# Shaping a nanobody against a 2Fe-2S ferredoxin

The nanobody covers an acidic helix and its neighbouring loops on the target, a 2Fe-2S ferredoxin from Myxococcota. All structures and binding effects here are computed, and none is measured.

Target sequence: MAIVRFKGYGETEVPVGSSILQAAQKIDAPEGYACGGVCACSTCHVYVTKGAELLRGQEEDEEDILDKAFDVRHNSRLGCQSTIEKDGEIEVEITRESLEAFENEHPEHRGKYTKRPVPNAESR

Starting nanobody: EVQLLESGGGEVQPGGSLRLSCAASGFTVSSRRMSWYRQAPGKQREWVSTILRKGNTGYAESVKGRFTISRDNAKNTLYLQMSSLRAEDTAVYYCATSSGRRFYGGIYGPDYWGQGTLVTVKP

In silico complex, binder last:
Amino acid sequence: MAIVRFKGYGETEVPVGSSILQAAQKIDAPEGYACGGVCACSTCHVYVTKGAELLRGQEEDEEDILDKAFDVRHNSRLGCQSTIEKDGEIEVEITRESLEAFENEHPEHRGKYTKRPVPNAESR
Amino acid sequence: EVQLLESGGGEVQPGGSLRLSCAASGFTVSSRRMSWYRQAPGKQREWVSTILRKGNTGYAESVKGRFTISRDNAKNTLYLQMSSLRAEDTAVYYCATSSGRRFYGGIYGPDYWGQGTLVTVKP
């Protein structure tokens, strides 16, 4: 089992073999998944702030999608491709790109997650 | 053998500009993700900027809008154009890359590093 914390949204325990996207879905954290998690879009883009070594290594197809992602950082991953391979603690920040995609796909949640102060609301 | 050699550091007034260069050998700069890191005295090394294989770029929040990462494939060289420099930008700057495993955060970090070039912004 691994603990996955979504900064500002809570945490959950999931078995090894789960993806970061699956962990987000378990607690209704607003990580987007417009392509359904098949590595065809960047809407599950997250920053892994702790525990990156517990995750499956990033492959070329994931990097190719990240080449289209907004506001990439050194710790950018696609949540759907970030399969947990080892027990431990993982901390994740949902990107603005992913939050906006989630809200567009789930209009019943629109506005629920945008109350937090964010320095650049137009980052995409 | 992969080798990285930084140059272009120096002393500059606040608000000034510098361009850092990183001459690469043993691989093509467009074939790998390339990054700049920096280390100020008494601080941990921190990520500054990355350019991905197909040209997407990313920046640390502290340098966004002031620094630009680029590369010249014909010269096999990575660049960091620094503008609007501030005292807190004083550091040794390193270029870096990975040997084929994906780079995933500060825990693993890049495999190959240059020797660094010092940038000093006068107070």

Residues are numbered sequentially along each chain, without an antibody numbering scheme. The target helix presents E60, E63, D64 and D67 alongside the hydrophobic L66, then leads into a loop carrying A69, D71, V72, R73 and H74.

Of the nanobody's three binding loops, CDR2 lies along this helix, while R33 in CDR1 and R102 in CDR3 form salt bridges with target E63. CDR3 also reaches target E53, and framework W47 rests against target R73 and H74. Each variant is compared with the parent sequence, meaning the best design so far.

## The helix and the loop beyond it

The swap G58A, in CDR2, is predicted to bind far worse. Binder G58 only grazes target V72, and with alanine there the model finds no reliable placement for the nanobody. Since just a methyl group is added, the position may lack room or need a backbone shape that favors glycine.

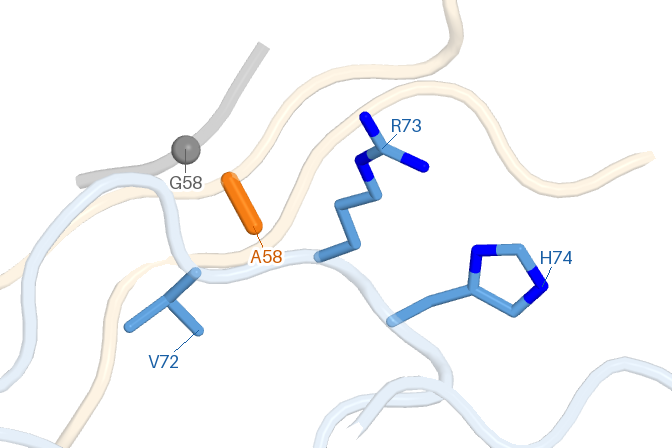
G58A is shown with the old residue in gray, the new one in orange, and target V72, R73 and H74 in blue. These views use one predicted model apiece and draw its polar contacts as dashes; the discussion ignores those that don't recur across predictions.

N56W, also in CDR2, comes out far behind in the prediction. Binder N56 hydrogen-bonds to the backbone of target L66, D67 and A69, and also holds D67 through packing and its own backbone. The variant has no dependable pose, probably because a bulky indole cannot reproduce the bonds of a small amide.

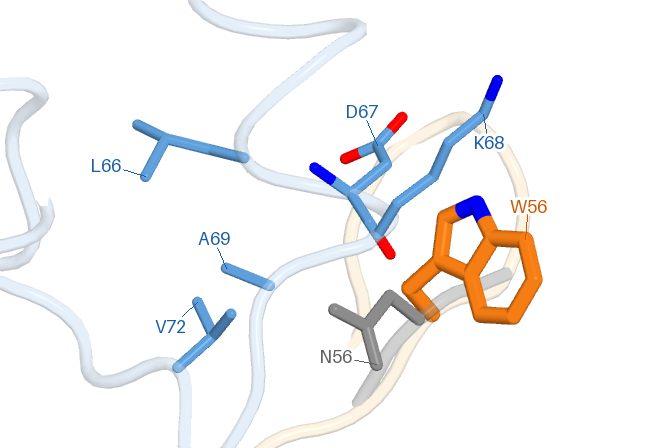
N56W is shown beside target L66, D67, A69 and V72.

With G106Y in CDR3, the nanobody is much less likely to bind, by the model. Binder G106 makes only glancing contact with target H74, yet the tyrosine variant cannot be placed with confidence. An aromatic ring may crowd the site or reshape the loop.

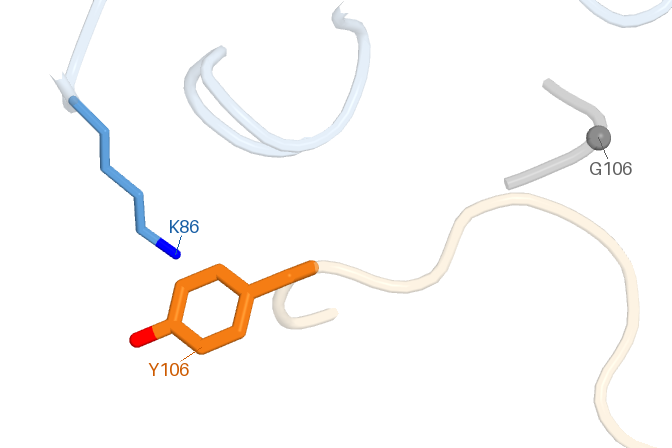
G106Y is laid onto the parent's pose, with target K86 drawn.

R33N+K54N+G105Y is far inferior by the score. In the parent sequence, R33 bonds to target Q58 and E63, K54 pairs with target D64 and lies against D67, and G105 brushes target H74. The variant loses two positive charges, gains bulk in CDR3 and yields no convincing complex. The blame cannot be divided among the swaps.

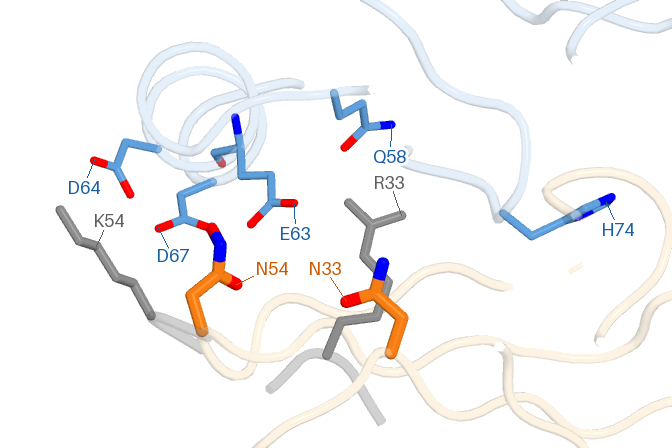
K54N and R33N are shown with target Q58, E63, D64 and D67.

R33S+R53G is predicted to bind worse. Binder R53 lies across target E60 and E63 and forms salt bridges with E63 and D64. Removing it along with R33 takes two arginines away from the acidic helix, which plausibly explains why the binding pose becomes uncertain.

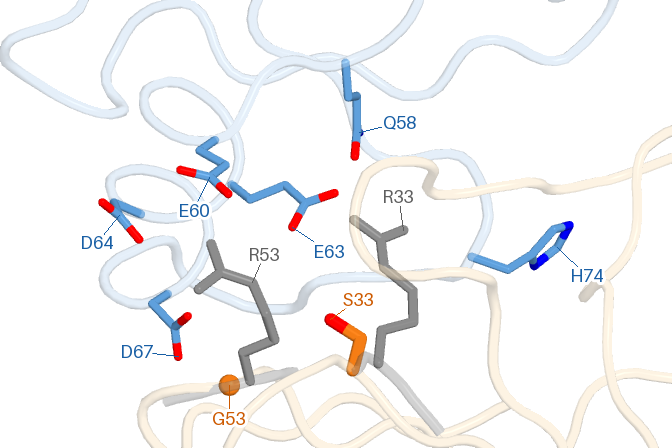
R53G and R33S are shown with target Q58, E60, E63 and D64.

## CDR3 and the charged contacts

Y108E, in CDR3, comes out ahead in the prediction and joins the parent sequence. The tyrosine rests against target E53, whereas the glutamate hardly reaches it. These contacts do not explain the gain, since packing is lost and an acid now sits near another acid.

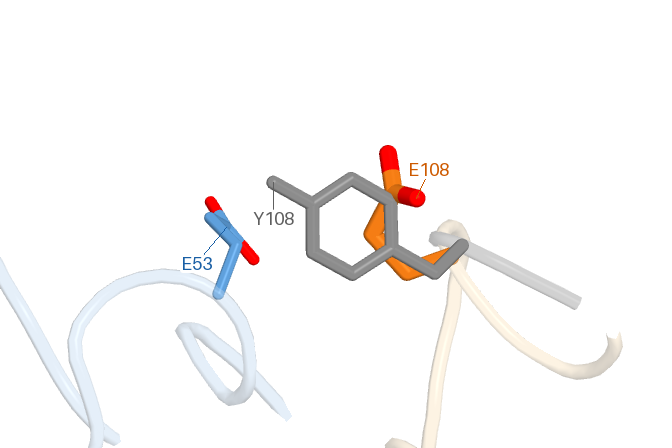
Y108E is shown next to target E53.

R33E+K54G is predicted to be harmless but no improvement, so it is not kept. Binder position 33 trades a hydrogen bond to target Q58 for a like charge near E63. Position 54 stops packing against target D67 but retains its backbone hydrogen bond there. Either both side chains are dispensable in this parent, or a gain from one swap hides a loss from the other.

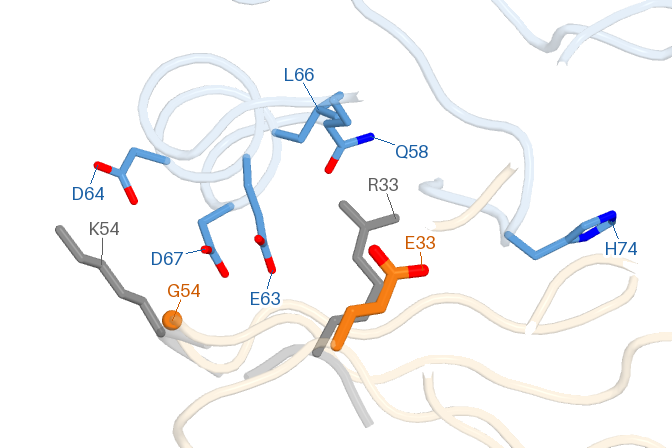
R33E and K54G are shown with target Q58, E63, D64 and D67.

G105A comes out about level in the prediction, leaving the parent sequence unchanged. Binder G105 skims target A52, H74 and N75, while alanine keeps only the light touch on A52. There seems to be room for a methyl group, though it earns nothing alone.

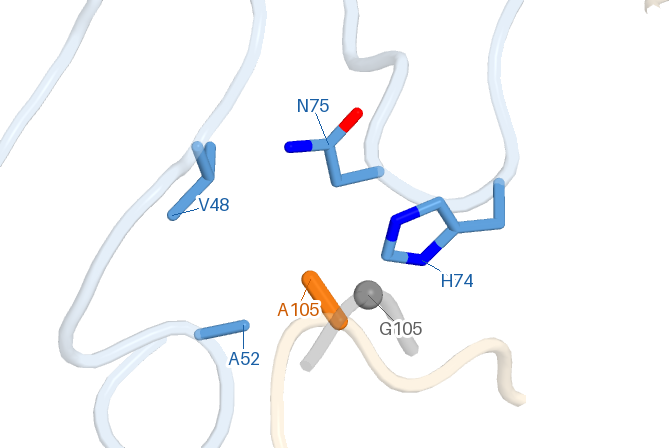
G105A is shown among target V48, A52, H74 and N75.

## CDR2 and the surface around target V72

L52V+F103T+G105H is predicted to be very harmful. Binder L52 nestles against target L66, D67 and V72, while F103 and G105 make only faint contacts. The variant has no well-defined pose. Valine may be too short for the hydrophobic patch, or histidine too large for position 105, but no swap is isolated.

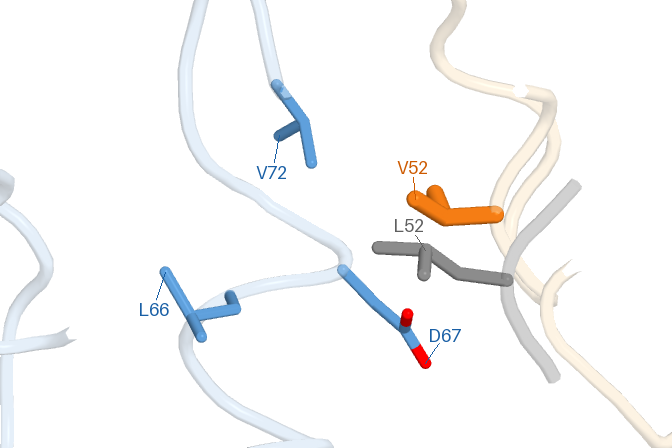
L52V is shown against target L66, D67 and V72.

G55N+G58Y makes the nanobody far less likely to bind, by the model. Binder G55 hydrogen-bonds through its backbone to target D67, and binder G58 sits at the edge of target V72. With both glycines replaced, no trustworthy complex emerges. The result fits the restriction suggested by G58A and leaves the effect of G55N unknown.

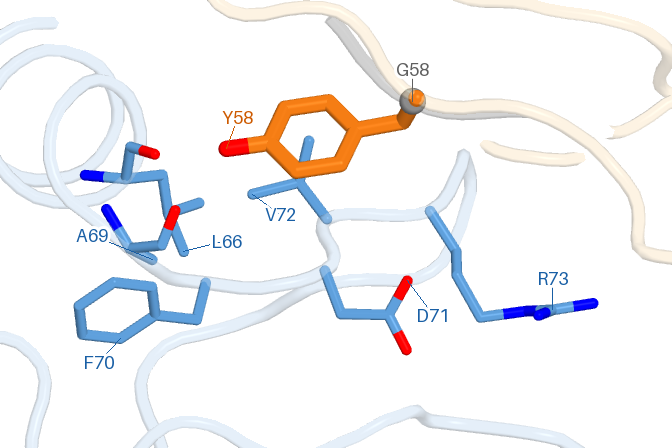
G58Y is laid onto the parent's pose near target F70, D71, V72 and R73.

R33H+R53H+G58M comes out far behind in the prediction. In the parent sequence, R33 bonds to target Q58 and R53 engages target E60, E63 and D64. Histidine is shorter than arginine and mostly neutral, making it an unlikely substitute. The loss of binder G58 could, however, account for the unreliable pose by itself.

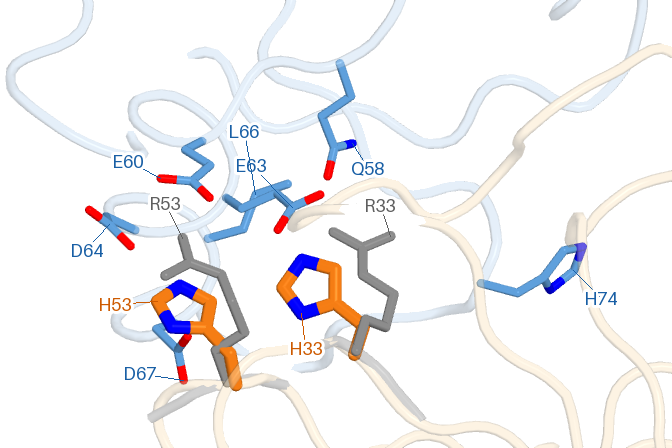
R53H and R33H are laid onto the parent's pose beside target Q58, E60, E63 and D64.

N56I is predicted to bind much worse. Isoleucine is near asparagine in size, but its side chain cannot hydrogen-bond to the target backbone, and the model cannot settle on a placement. Taken with N56W, this suggests that the position needs its polar amide as well as a good fit.

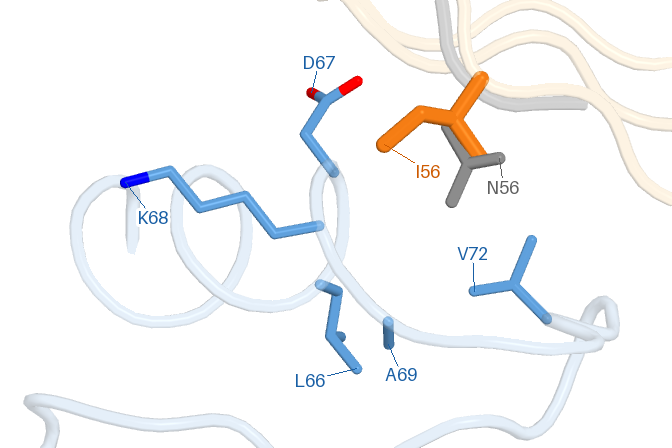
N56I is laid onto the parent's pose beside target L66, D67 and A69.

By the score, N56D+T57L+G58E is greatly inferior. Aspartate keeps the shape of binder N56 but cannot donate its side-chain hydrogen bonds, while binder T57 and G58 only brush target V72 in the parent sequence. Lost donors, extra negative charge near the helix and the missing glycine could each explain why no clear pose remains.

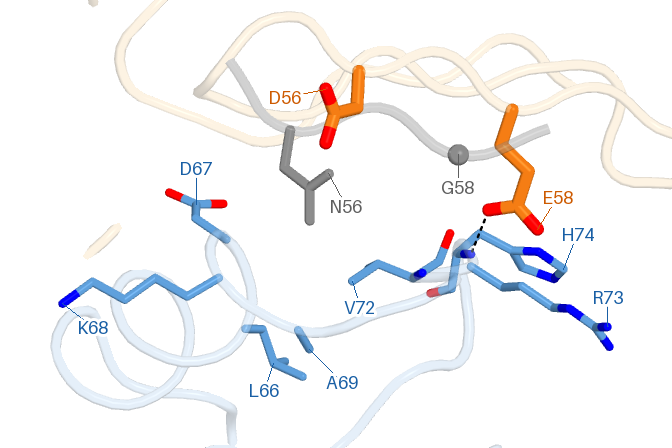
N56D and G58E are shown with target L66, D67, A69 and V72.

T50N+R53K+G58N is predicted to be strongly harmful. Binder T50 has only marginal contact with target H74, and lysine preserves the charge that R53 offers to target E63 and D64. Even so, the complex cannot be modelled confidently. Every variant replacing binder G58 shares this fate, which makes that swap the leading suspect.

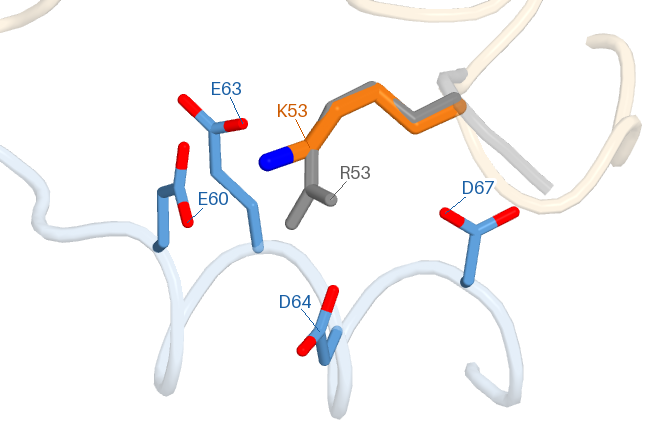
R53K is laid onto the parent's pose facing target E60, E63, D64 and D67.

## CDR2 and CDR3 together

T57I+G105A is predicted to bind better, and both swaps enter the parent sequence. Binder position 57 touches target V72 lightly before and after. Position 105 stays near target A52 and shifts its other faint contacts from target H74 and N75 to G57. Because G105A alone is neutral on the same parent, the gain points to T57I, by itself or together with the alanine. The contacts offer no clear reason.

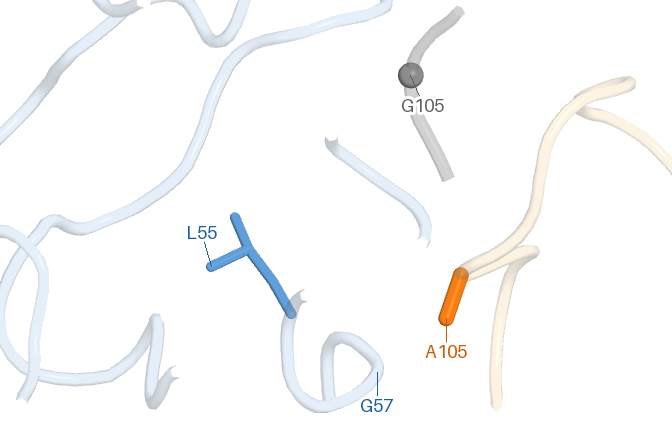
G105A is shown near target L55 and G57, with the old binder laid onto the new pose.

K54G+F103R+P110I is superior by the score and becomes the parent sequence. Binder F103 has no lasting target contact, whereas R103 forms a salt bridge with target E63 and a backbone-to-backbone hydrogen bond with Q58. Binder position 54 gives up its salt bridge to target D64 and its packing against D67, but keeps the backbone bond. Position 110 makes no steady contact in either form.

Elsewhere, binder Y37 and the backbone of G106 gain hydrogen bonds to target H74, suggesting that CDR3 settles differently. The arginine suits this acidic surface, but it cannot take sole credit when three swaps arrive together.

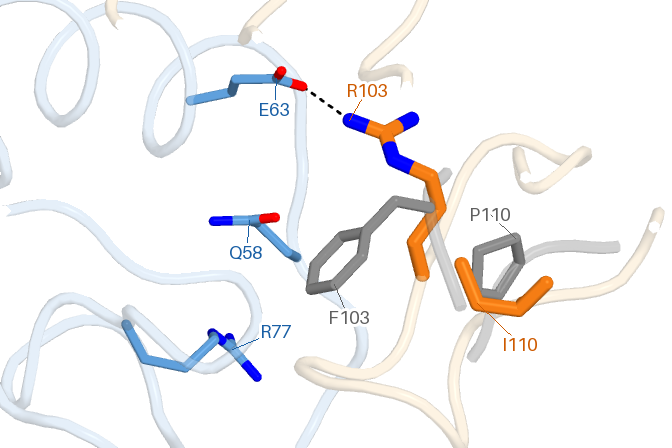
F103R and P110I are shown with target Q58, E63 and R77.

G54K, which restores the lysine, is predicted to bind far worse and is not kept. The lysine regains its salt bridge with target D64 and its packing against D67, and binder R53 adds a salt bridge with target E60. The contacts therefore do not explain the outcome. This single swap does show that the model prefers glycine here, perhaps because it eases the CDR2 turn. If so, R33E may have masked that benefit earlier.

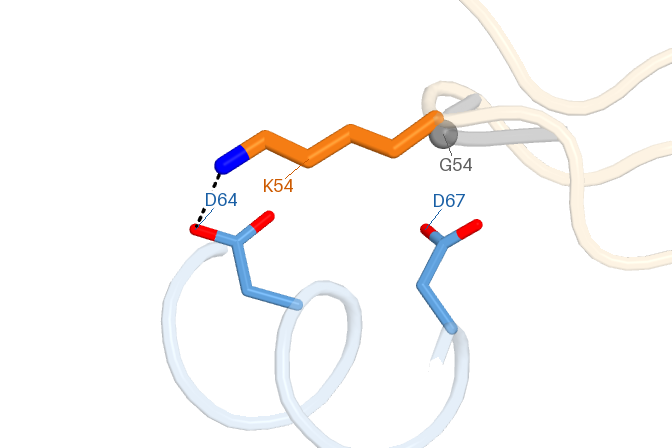
G54K is shown beside target D64 and D67.

## The whole interface

The best design carries K54G+T57I+F103R+G105A+Y108E+P110I. It is predicted to bind far better than the starting nanobody, with moderate confidence in the modelled interface.

Final sequence: EVQLLESGGGEVQPGGSLRLSCAASGFTVSSRRMSWYRQAPGKQREWVSTILRGGNIGYAESVKGRFTISRDNAKNTLYLQMSSLRAEDTAVYYCATSSGRRRYAGIEGIDYWGQGTLVTVKP

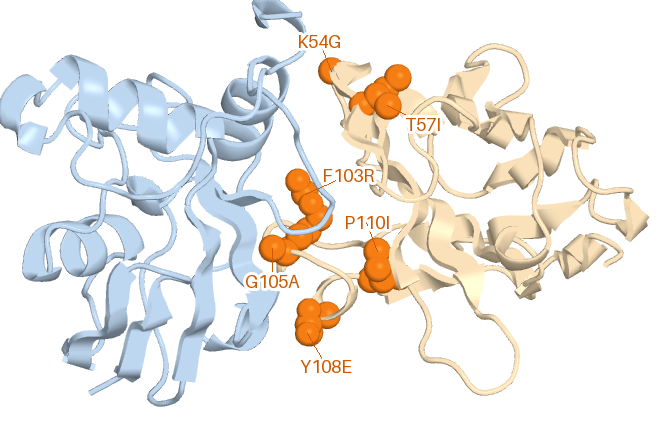
The final complex shows the target in pale blue and the binder in pale orange, with side chains that differ from the start as orange spheres.

The predictions favor a binder that meets the acidic helix with well-placed arginines. Binder R33 and R103 pair with target E63, R53 pairs with target D64, and R102 reaches target E59 and E85 nearby. Charge alone is an unreliable guide, however: glycine is preferred to lysine at binder position 54, and glutamate to tyrosine at 108, despite the nearby target E53.

In CDR2, the favored arrangement has hydrophobic L52 against target L66 and V72, the small amide of N56 bonded to the target backbone, and glycines at 54 and 55 offering backbone bonds to target D67, with isoleucine at 57. Around target H74, it keeps the aromatic framework residues Y37 and W47 and small CDR3 residues at 105 and 106.

The clearest swaps to avoid are replacing binder G58, making N56 hydrophobic, putting a large ring at 106 and returning lysine to 54. Removing the arginines at 33 and 53 together is also disfavored. On this target, a binder glycine with almost no contacts can matter as much to predicted binding as a residue with many.